# Shaping a minibinder against ribosomal protein bS6

The target is bS6, a protein of the small subunit of the bacterial ribosome. The site considered here spans one face of its beta sheet, together with a neighbouring helix and loop.

Target sequence: MASSYRAIVVLNPTLGDEGLTALTDSIKAKVESSATIDSLDVLGMKQLAYEIEDQRNGYYVQINFTAEGDFPSELERVLNITDGVLRYLVVRIGE

Starting binder, 64 residues with three helices: SPYFEGEGFNDPRLKELFVRYNRESGKREILEEMVREIRKLLGDSEAEAYESLREIIEEYYKNQ

Predicted complex (target, then binder):
């Protein structure tokens, strides 16, 4: 049974424009490999509620996707070990 | 399959609150703190943050 999810991923601005684009594309490709992307929104630079790795801003990307099984857990695992990812939140949304 | 990584987030403040929430049998004050932290991270309304938290808790216990 597939469910809908929302992922917010906060990337480190020190990656620079090319690095941010490349990392966003890499995350997109990972999601597409095992899930259906319903939308991907680059929200851009936003002020963090507190500094993370000496950064006051983060680069926010929101991905809504539909996935089955354990893919959301696999995504969490990948994000945890991906350099340049400061924070993430993955939640199931609705039915 | 349930795995020990299943909270859905890596924010240390949220993790700490989630551990406390589970340890203290779902104390309401901790839930309210978690809602505030999710709103900071996502920019959601209070209602949306509660729904996100409910789904996280449900998925966590479903996978235990």
């Amino acid at each position: 049974m597939a469910s809908s999810y929302r992922a917010i991923v906060v990337l480190n601005p020190t990656l620079g424009d090319e690095g941010l684009t490349a990392l966003t594309d890499s995350i997109k490709a990972k999601v597409e490999s095992s899930a259906t992307i319903d939308s991907l929104d680059v929200l851009g630079m936003k002020q963090l509620a507190y500094e993370i790795e000496d950064q006051r801003n983060g680069y926010y990307v929101q991905i809504n996707f539909t996935a089955e099984g354990d893919f959301p857990s696999e995504l969490e695992r990948v994000l945890n070990i991906t350099d340049g990812v400061l924070r993430y939140l993955v939640v199931r949304i609705g039915e | 399959s349930p795995y020990f990584e299943g909270e859905g987030f890596n924010d240390p403040r949220l993790k700490e609150l989630f551990v406390r929430y589970n340890r203290e049998s779902g104390k309401r004050e901790i839930l309210e703190e978690m809602v505030r932290e999710i709103r900071k991270l996502l920019g959601d309304s209070e209602a949306e943050a509660y729904e996100s938290l409910r789904e996280i808790i449900e998925e966590y216990y479903k996978n235990q």

Every structure and binding effect described here is computed rather than measured. All mutations are in the binder, and each mutant is made from and compared with the current lead, the best design so far.

## The binder's opening loop and helices

For the mutant with aspartate 11 to isoleucine and glutamate 58 to aspartate, which way does binding move?

Prediction: Downward; modelled binding deteriorates. The opening loop trades a charge for a branched hydrocarbon, and an acid in the third helix shortens. Neither this mutant nor the starting design docks reliably, so contacts cannot explain the difference.

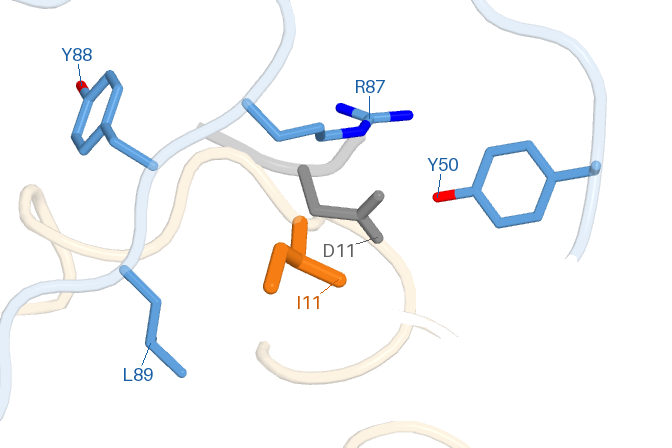
Aspartate 11 to isoleucine, with the old side chain gray, the new one orange, and the target's Tyr50, Arg87, Tyr88 and Leu89 blue. Here and below, any dashes link polar atoms that lie close in one sampled model; the text follows the consensus of the predictions, so the two can differ.

Glutamate 5 to aspartate, glycine 8 to serine and aspartate 11 to glutamate: good idea or bad?

Prediction: Bad idea; binding is expected to drop. The loop keeps its charge but loses a flexible glycine, and its placement remains uncertain.

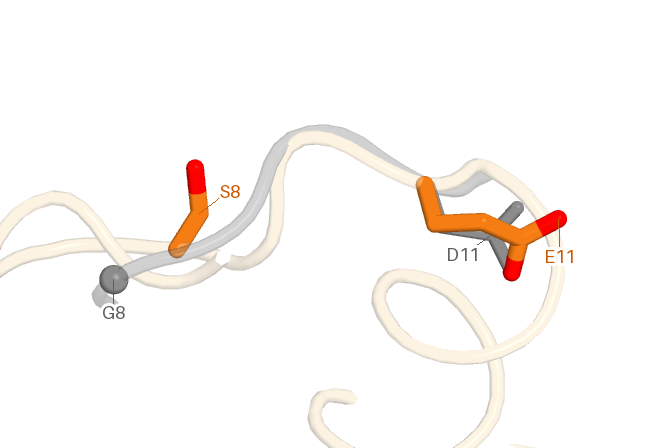
Glycine 8 to serine and aspartate 11 to glutamate, with the old binder overlaid on the new pose.

Is the mutant with phenylalanine 9 to tyrosine, arginine 13 to phenylalanine and serine 52 to aspartate worth synthesizing for tighter binding?

Prediction: No, it is expected to bind worse. The opening loop and the first and third helices change together, with no dependable complex to show which matters.

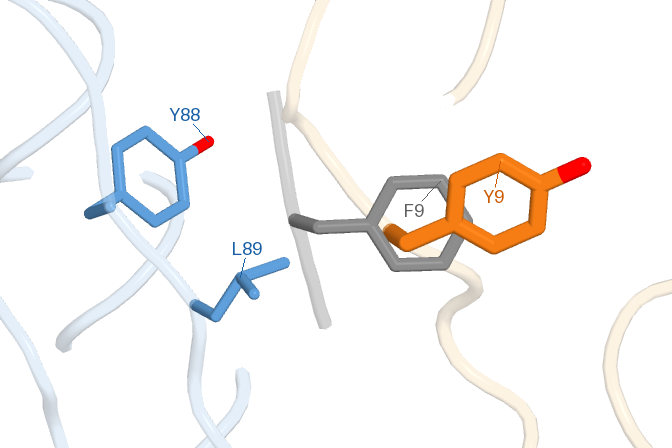
Phenylalanine 9 to tyrosine, beside the target's Tyr88 and Leu89.

Which way does glutamate 7 to leucine move binding?

Prediction: Downward; computed binding weakens. A hydrophobic side chain replaces an acid in the loop, and the binder still finds no clear position on the target.

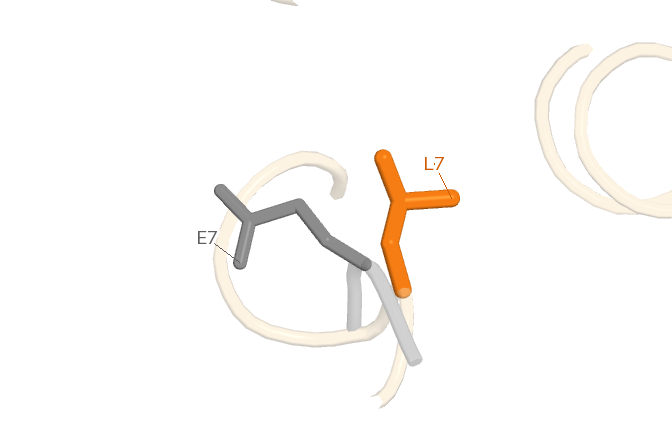
Glutamate 7 to leucine, with no target residue near enough to draw.

Are proline 12 to aspartate, lysine 40 to methionine and glutamate 59 to leucine a good idea for binding?

Prediction: No; predicted binding drops. Each helix takes one mutation that alters its charge, but the docking is too uncertain to trace the loss.

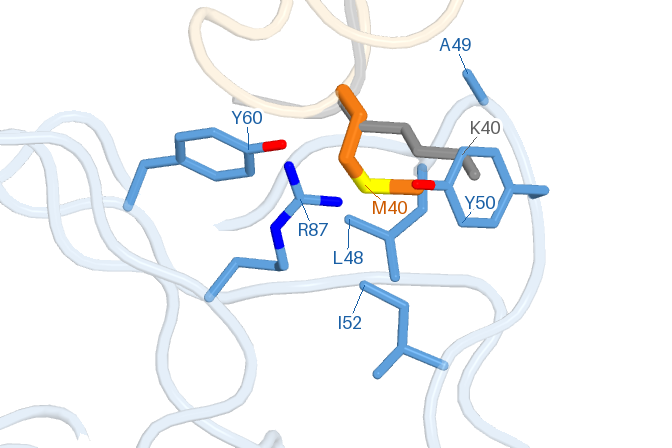
Lysine 40 to methionine near the target's Ala49, Tyr50 and Tyr60, with the old binder overlaid on the new pose.

For tighter binding, is it worth making glutamate 5 to tryptophan with glutamate 59 to serine?

Prediction: No, weaker binding is expected. The loop gains a large aromatic ring and the third helix loses an acid. Neither new side chain can be assigned a trustworthy contact.

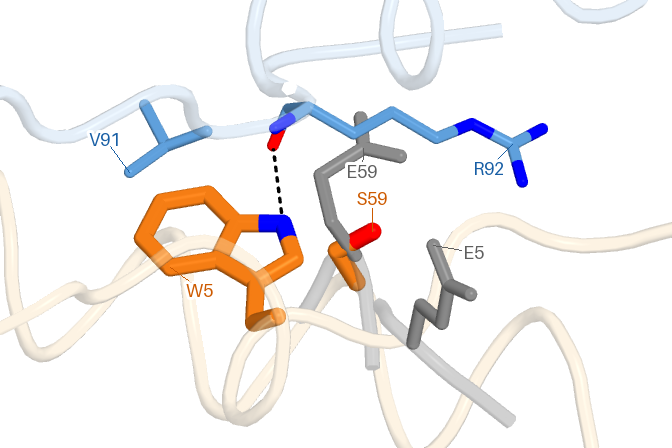
Glutamate 5 to tryptophan and glutamate 59 to serine, with the target's Val91 and Arg92 and the old binder overlaid on the new pose.

With glycine 8 to asparagine and glutamate 58 to aspartate, what is the direction of any change?

Prediction: Downward; modelled binding deteriorates, again without a settled complex. Both mutants replacing the binder's Gly8 fare worse, so the loop may need glycine's backbone freedom, though neither tests it alone.

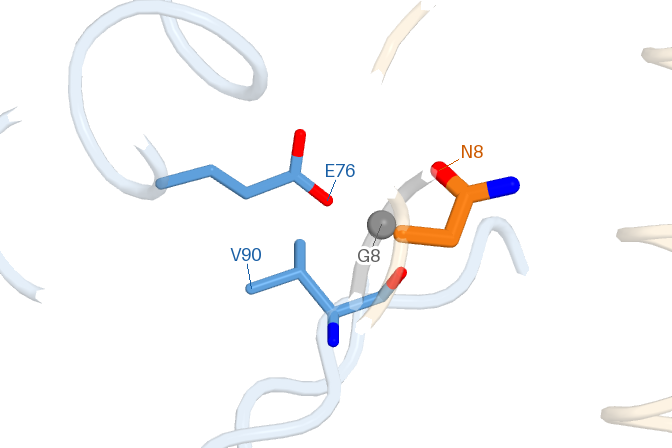
Glycine 8 to asparagine, beside the target's Glu76 and Val90.

## Around the binder's loops

Glycine 43 to proline: good idea or bad?

Prediction: Bad idea; computed binding drops. Proline restricts the loop between the second and third helices, but no reliable docking emerges to explain the result.

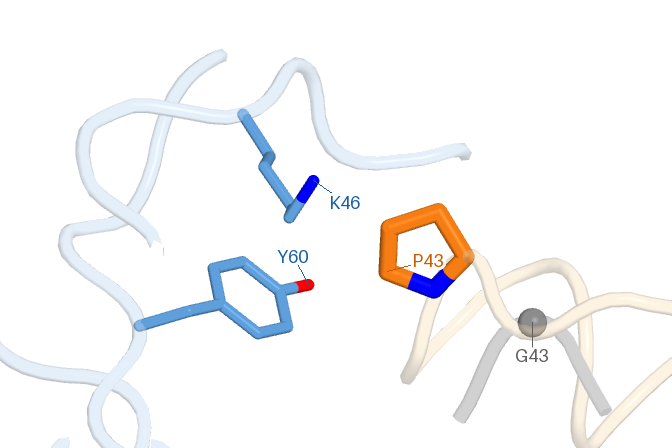
Glycine 43 to proline, beside the target's Lys46 and Tyr60.

Is the mutant with glutamate 5 to aspartate, phenylalanine 9 to tyrosine and aspartate 11 to asparagine worth synthesizing?

Prediction: No, it is predicted to bind worse. These modest changes shorten one acid, add a hydroxyl and remove a charge in the opening loop, whose contacts remain unresolved. The starting design is still the current lead.

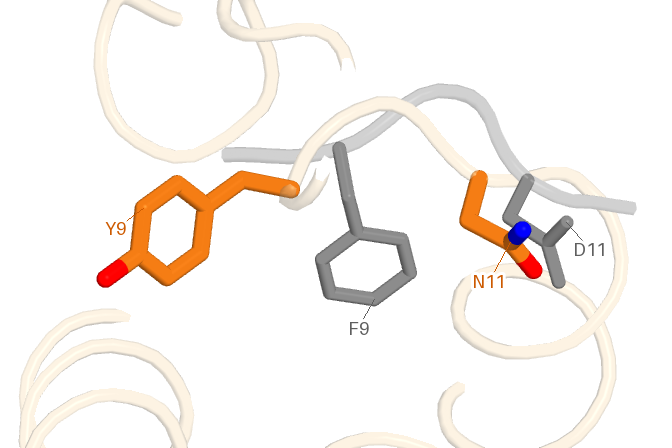
Phenylalanine 9 to tyrosine and aspartate 11 to asparagine, with the old binder overlaid on the new pose.

Which way does binding move with leucine 41 to isoleucine, glycine 43 to proline and glutamate 55 to serine?

Prediction: Upward; predicted binding improves, and the binder now takes a well-defined position. Ile41, ending its second helix, rests against the target's Arg87 and makes a backbone hydrogen bond to the target's Tyr60. The binder's Pro43 lies against the target's Lys46 and Tyr60, while Ser55 in the third helix hydrogen bonds to the backbone of the target's Arg92.

Since proline alone fares worse, the gain presumably needs at least one of the other mutations. All three carry forward in the current lead.

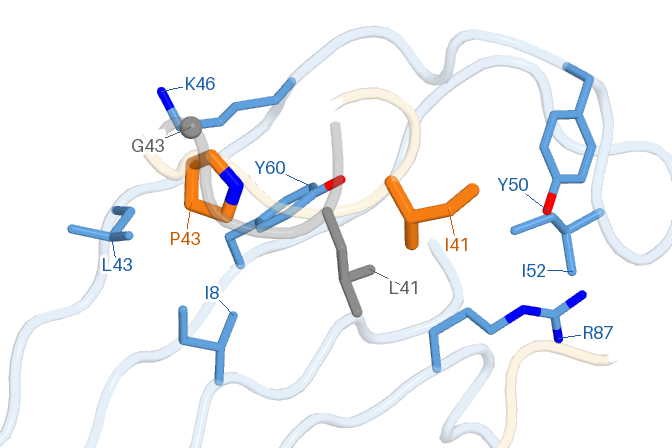
Leucine 41 to isoleucine and glycine 43 to proline, near the target's Lys46, Tyr50, Tyr60 and Arg87.

Phenylalanine 9 to histidine with isoleucine 41 to glutamate: good idea or bad?

Prediction: Bad idea; modelled binding drops sharply. In the current lead, Phe9 leans on the target's Leu89 and Ile41 on its Arg87. With both made polar, the binder no longer docks reliably. Lost hydrophobic packing is a plausible cause, though either mutation could be responsible.

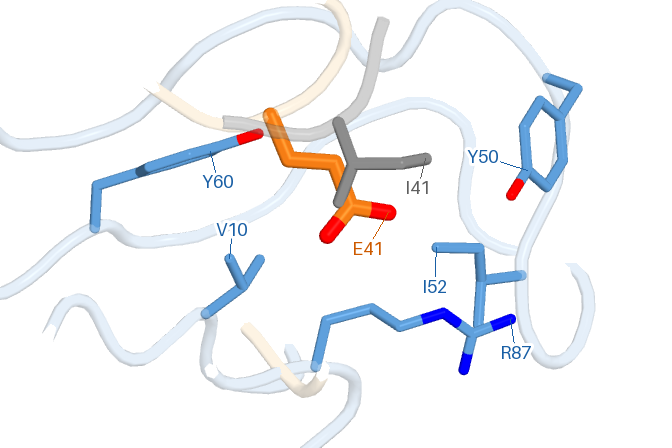
Isoleucine 41 to glutamate near the target's Tyr50, Tyr60 and Arg87, with the mutant overlaid on the earlier pose.

Is it worth making glycine 6 to glutamate, glutamate 7 to glutamine and aspartate 11 to glycine together?

Prediction: No, far weaker binding is expected. The binder's Gly6 and Glu7 only graze the target's Glu76, but its Asp11 hydrogen bonds to the target's Tyr50 and forms a salt bridge with the target's Arg87. The mutant has no settled position, perhaps because glycine can make neither side-chain bond, although that mutation is not tested alone.

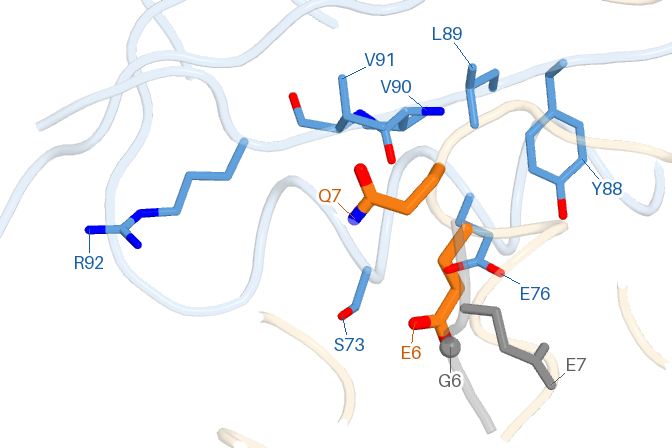
Glutamate 7 to glutamine and glycine 6 to glutamate near the target's Ser73, Glu76 and Val90, with the mutant overlaid on the earlier pose.

## The target's sheet and its edges

What is the direction of any change with leucine 42 to phenylalanine?

Prediction: Upward; computed binding improves greatly. Leu42, in the loop after the binder's second helix, contacts the target's Ile8 and Leu89. Phenylalanine keeps both and also reaches the target's Tyr88, suggesting that its broad ring covers this hydrophobic patch more fully. Phe42 joins the current lead.

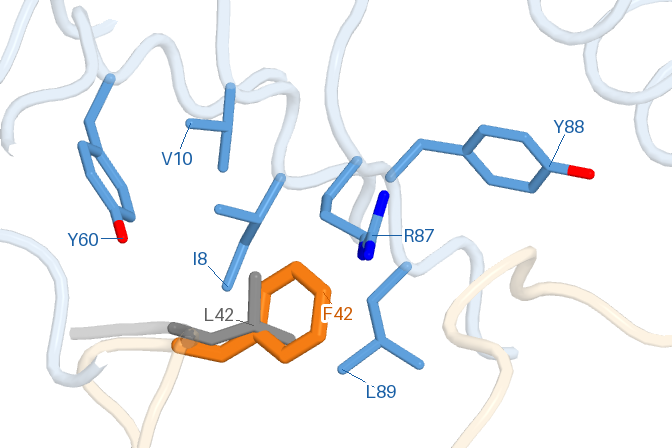
Leucine 42 to phenylalanine, beside the target's Ile8, Tyr88 and Leu89.

Isoleucine 41 to leucine with glutamate 59 to tyrosine: good idea or bad?

Prediction: Bad idea; predicted binding falls steeply. Leucine keeps isoleucine's contacts with the target's Tyr50, Tyr60 and Arg87, and adds its Leu48. The binder's Glu59, however, forms a salt bridge with the target's Arg92, whereas tyrosine finds no lasting partner.

Elsewhere the binder's Phe42, Ser45 and Glu48 gain contacts, while its Lys40 and Pro43 lose some. The missing charge pair may outweigh the gains, but the two mutations cannot be separated.

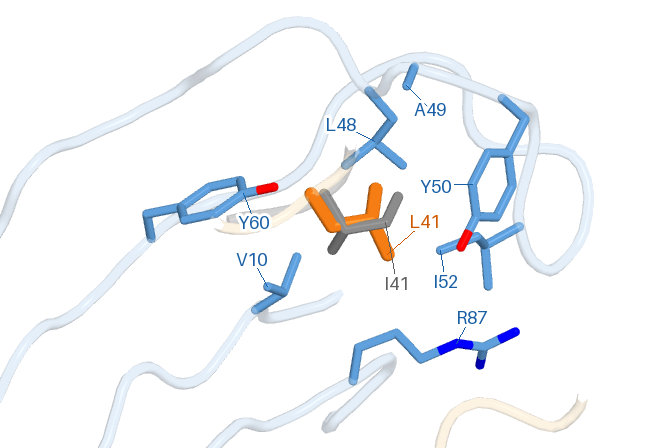
Isoleucine 41 to leucine, near the target's Leu48, Tyr50, Tyr60 and Arg87.

Is glutamate 7 to leucine worth synthesizing in the current lead?

Prediction: No, it is expected to bind worse, as it is in the starting design. The loop trades a glancing contact with the target's Glu76 for packing against its Val91, and the binder shifts. Its Gly6 gains a backbone hydrogen bond with the target's Arg92, but its Gly8 loses one to the target's Glu76, and its Lys40 and Pro43 each lose a contact. The shift may cost more than the new packing earns.

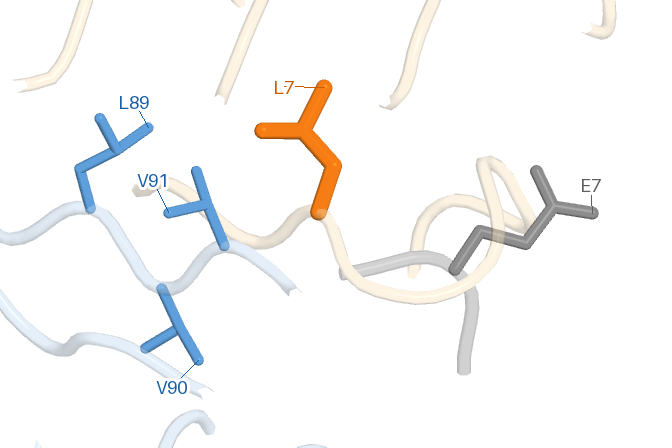
Glutamate 7 to leucine near the target's Leu89, Val90 and Val91, with the old binder overlaid on the new pose.

Which way do asparagine 22 to valine and aspartate 44 to methionine move binding?

Prediction: Upward; modelled binding improves by a wide margin. Position 22, in the binder's first helix, has no lasting target contact before or after. In the loop, Asp44 gives up a salt bridge with the target's Arg6, and methionine only brushes the target's Ile8 and Leu89. The binder's Ser52 also loses a hydrogen bond to that arginine.

These contacts do not explain the gain. Methionine might suit the hydrophobic surroundings, or valine might help the binder's own fold. Both carry forward.

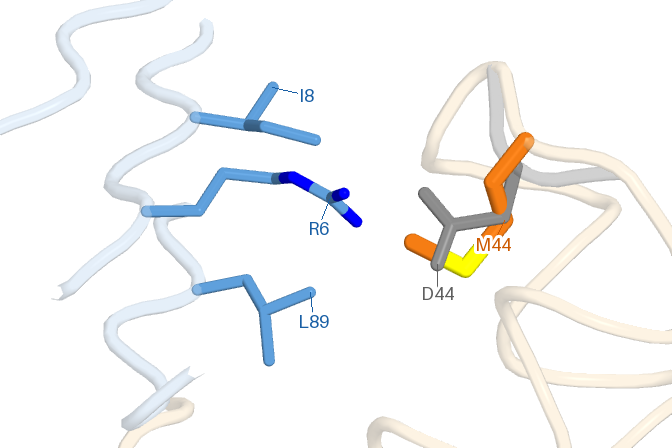
Aspartate 44 to methionine, beside the target's Arg6, Ile8 and Leu89.

Are aspartate 11 to glutamate and phenylalanine 42 to glutamate a good idea?

Prediction: No; computed binding drops heavily, and the docking becomes uncertain. The binder's Phe42 covers the target's Ile8, Arg87, Tyr88 and Leu89, a largely hydrophobic surface where burying an acid is probably costly. Lengthening the binder's Asp11 could also disturb its bonds to the target's Tyr50 and Arg87.

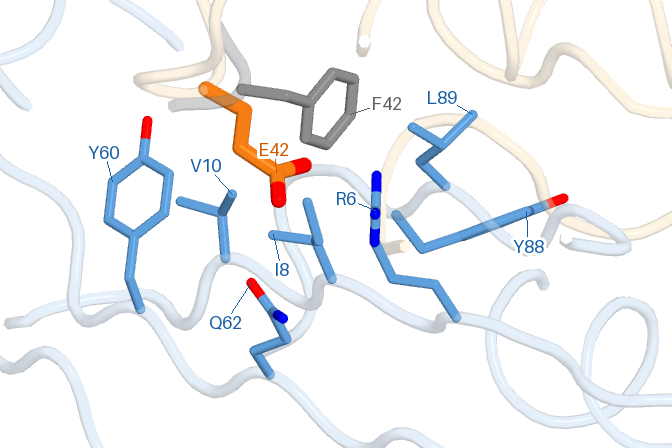
Phenylalanine 42 to glutamate near the target's Ile8, Tyr88 and Leu89, with the mutant overlaid on the earlier pose.

Is serine 55 to tyrosine worth making for tighter binding?

Prediction: No, weaker binding is predicted. Tyrosine in the third helix lies against the target's Arg92 but gives up serine's hydrogen bond to that residue's backbone. A short side chain seems better placed to offer its hydroxyl here.

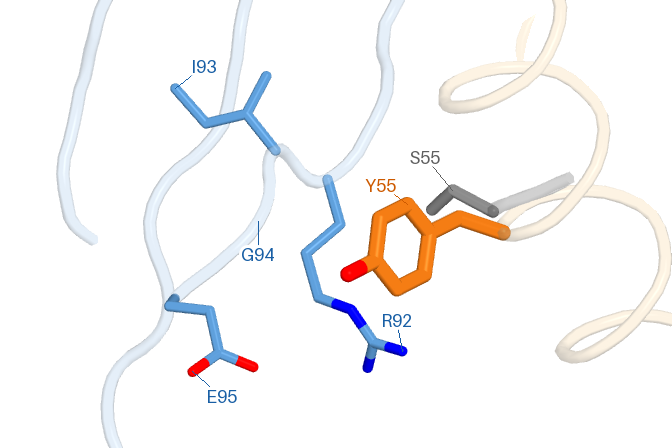
Serine 55 to tyrosine, beside the target's Arg92, Ile93, Gly94 and Glu95.

## The whole interface

The best design overall combines asparagine 22 to valine, leucine 41 to isoleucine, leucine 42 to phenylalanine, glycine 43 to proline, aspartate 44 to methionine and glutamate 55 to serine. It is predicted to bind far better than the start, with a confidently modelled interface.

Final sequence: SPYFEGEGFNDPRLKELFVRYVRESGKREILEEMVREIRKIFPMSEAEAYESLRSIIEEYYKNQ

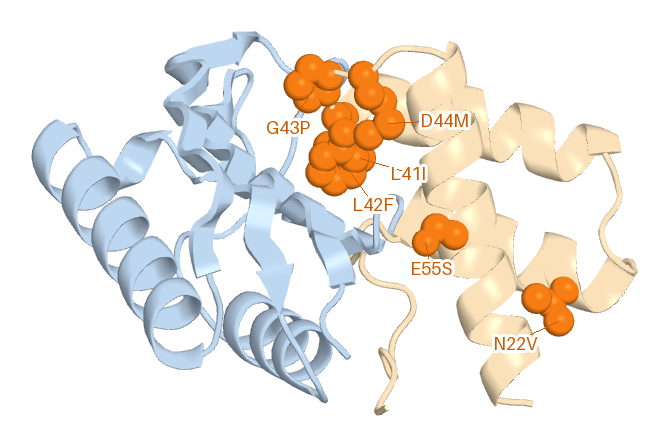
The final complex, with the target pale blue, the binder pale orange and side chains that differ from the start as orange spheres.

The predictions favor a hydrophobic centre, most clearly an aromatic ring at binder position 42 over the target's Ile8, Tyr88 and Leu89. The binder's Phe9 and Ile38 share that leucine, with Ile41 and Pro43 alongside at the target's Tyr60. Ile41, Pro43, Val22 and Met44 are favored only as parts of combinations.

Around this centre, they favor well-matched polar groups: aspartate at 11 for the target's Tyr50 and Arg87, and a small hydroxyl at 55 with an acid at 59 for its Arg92. The binder's Gly8 and Asn10 hydrogen bond to the target's backbone, and its Glu48 pairs with the target's Arg6.

They disfavor leucine at binder position 7 and tyrosine at 55, each tested alone. On the less direct evidence of combined mutations, they also argue against acids at 41 or 42, and against replacing the binder's Gly8, Phe9, Asp11 or Glu59.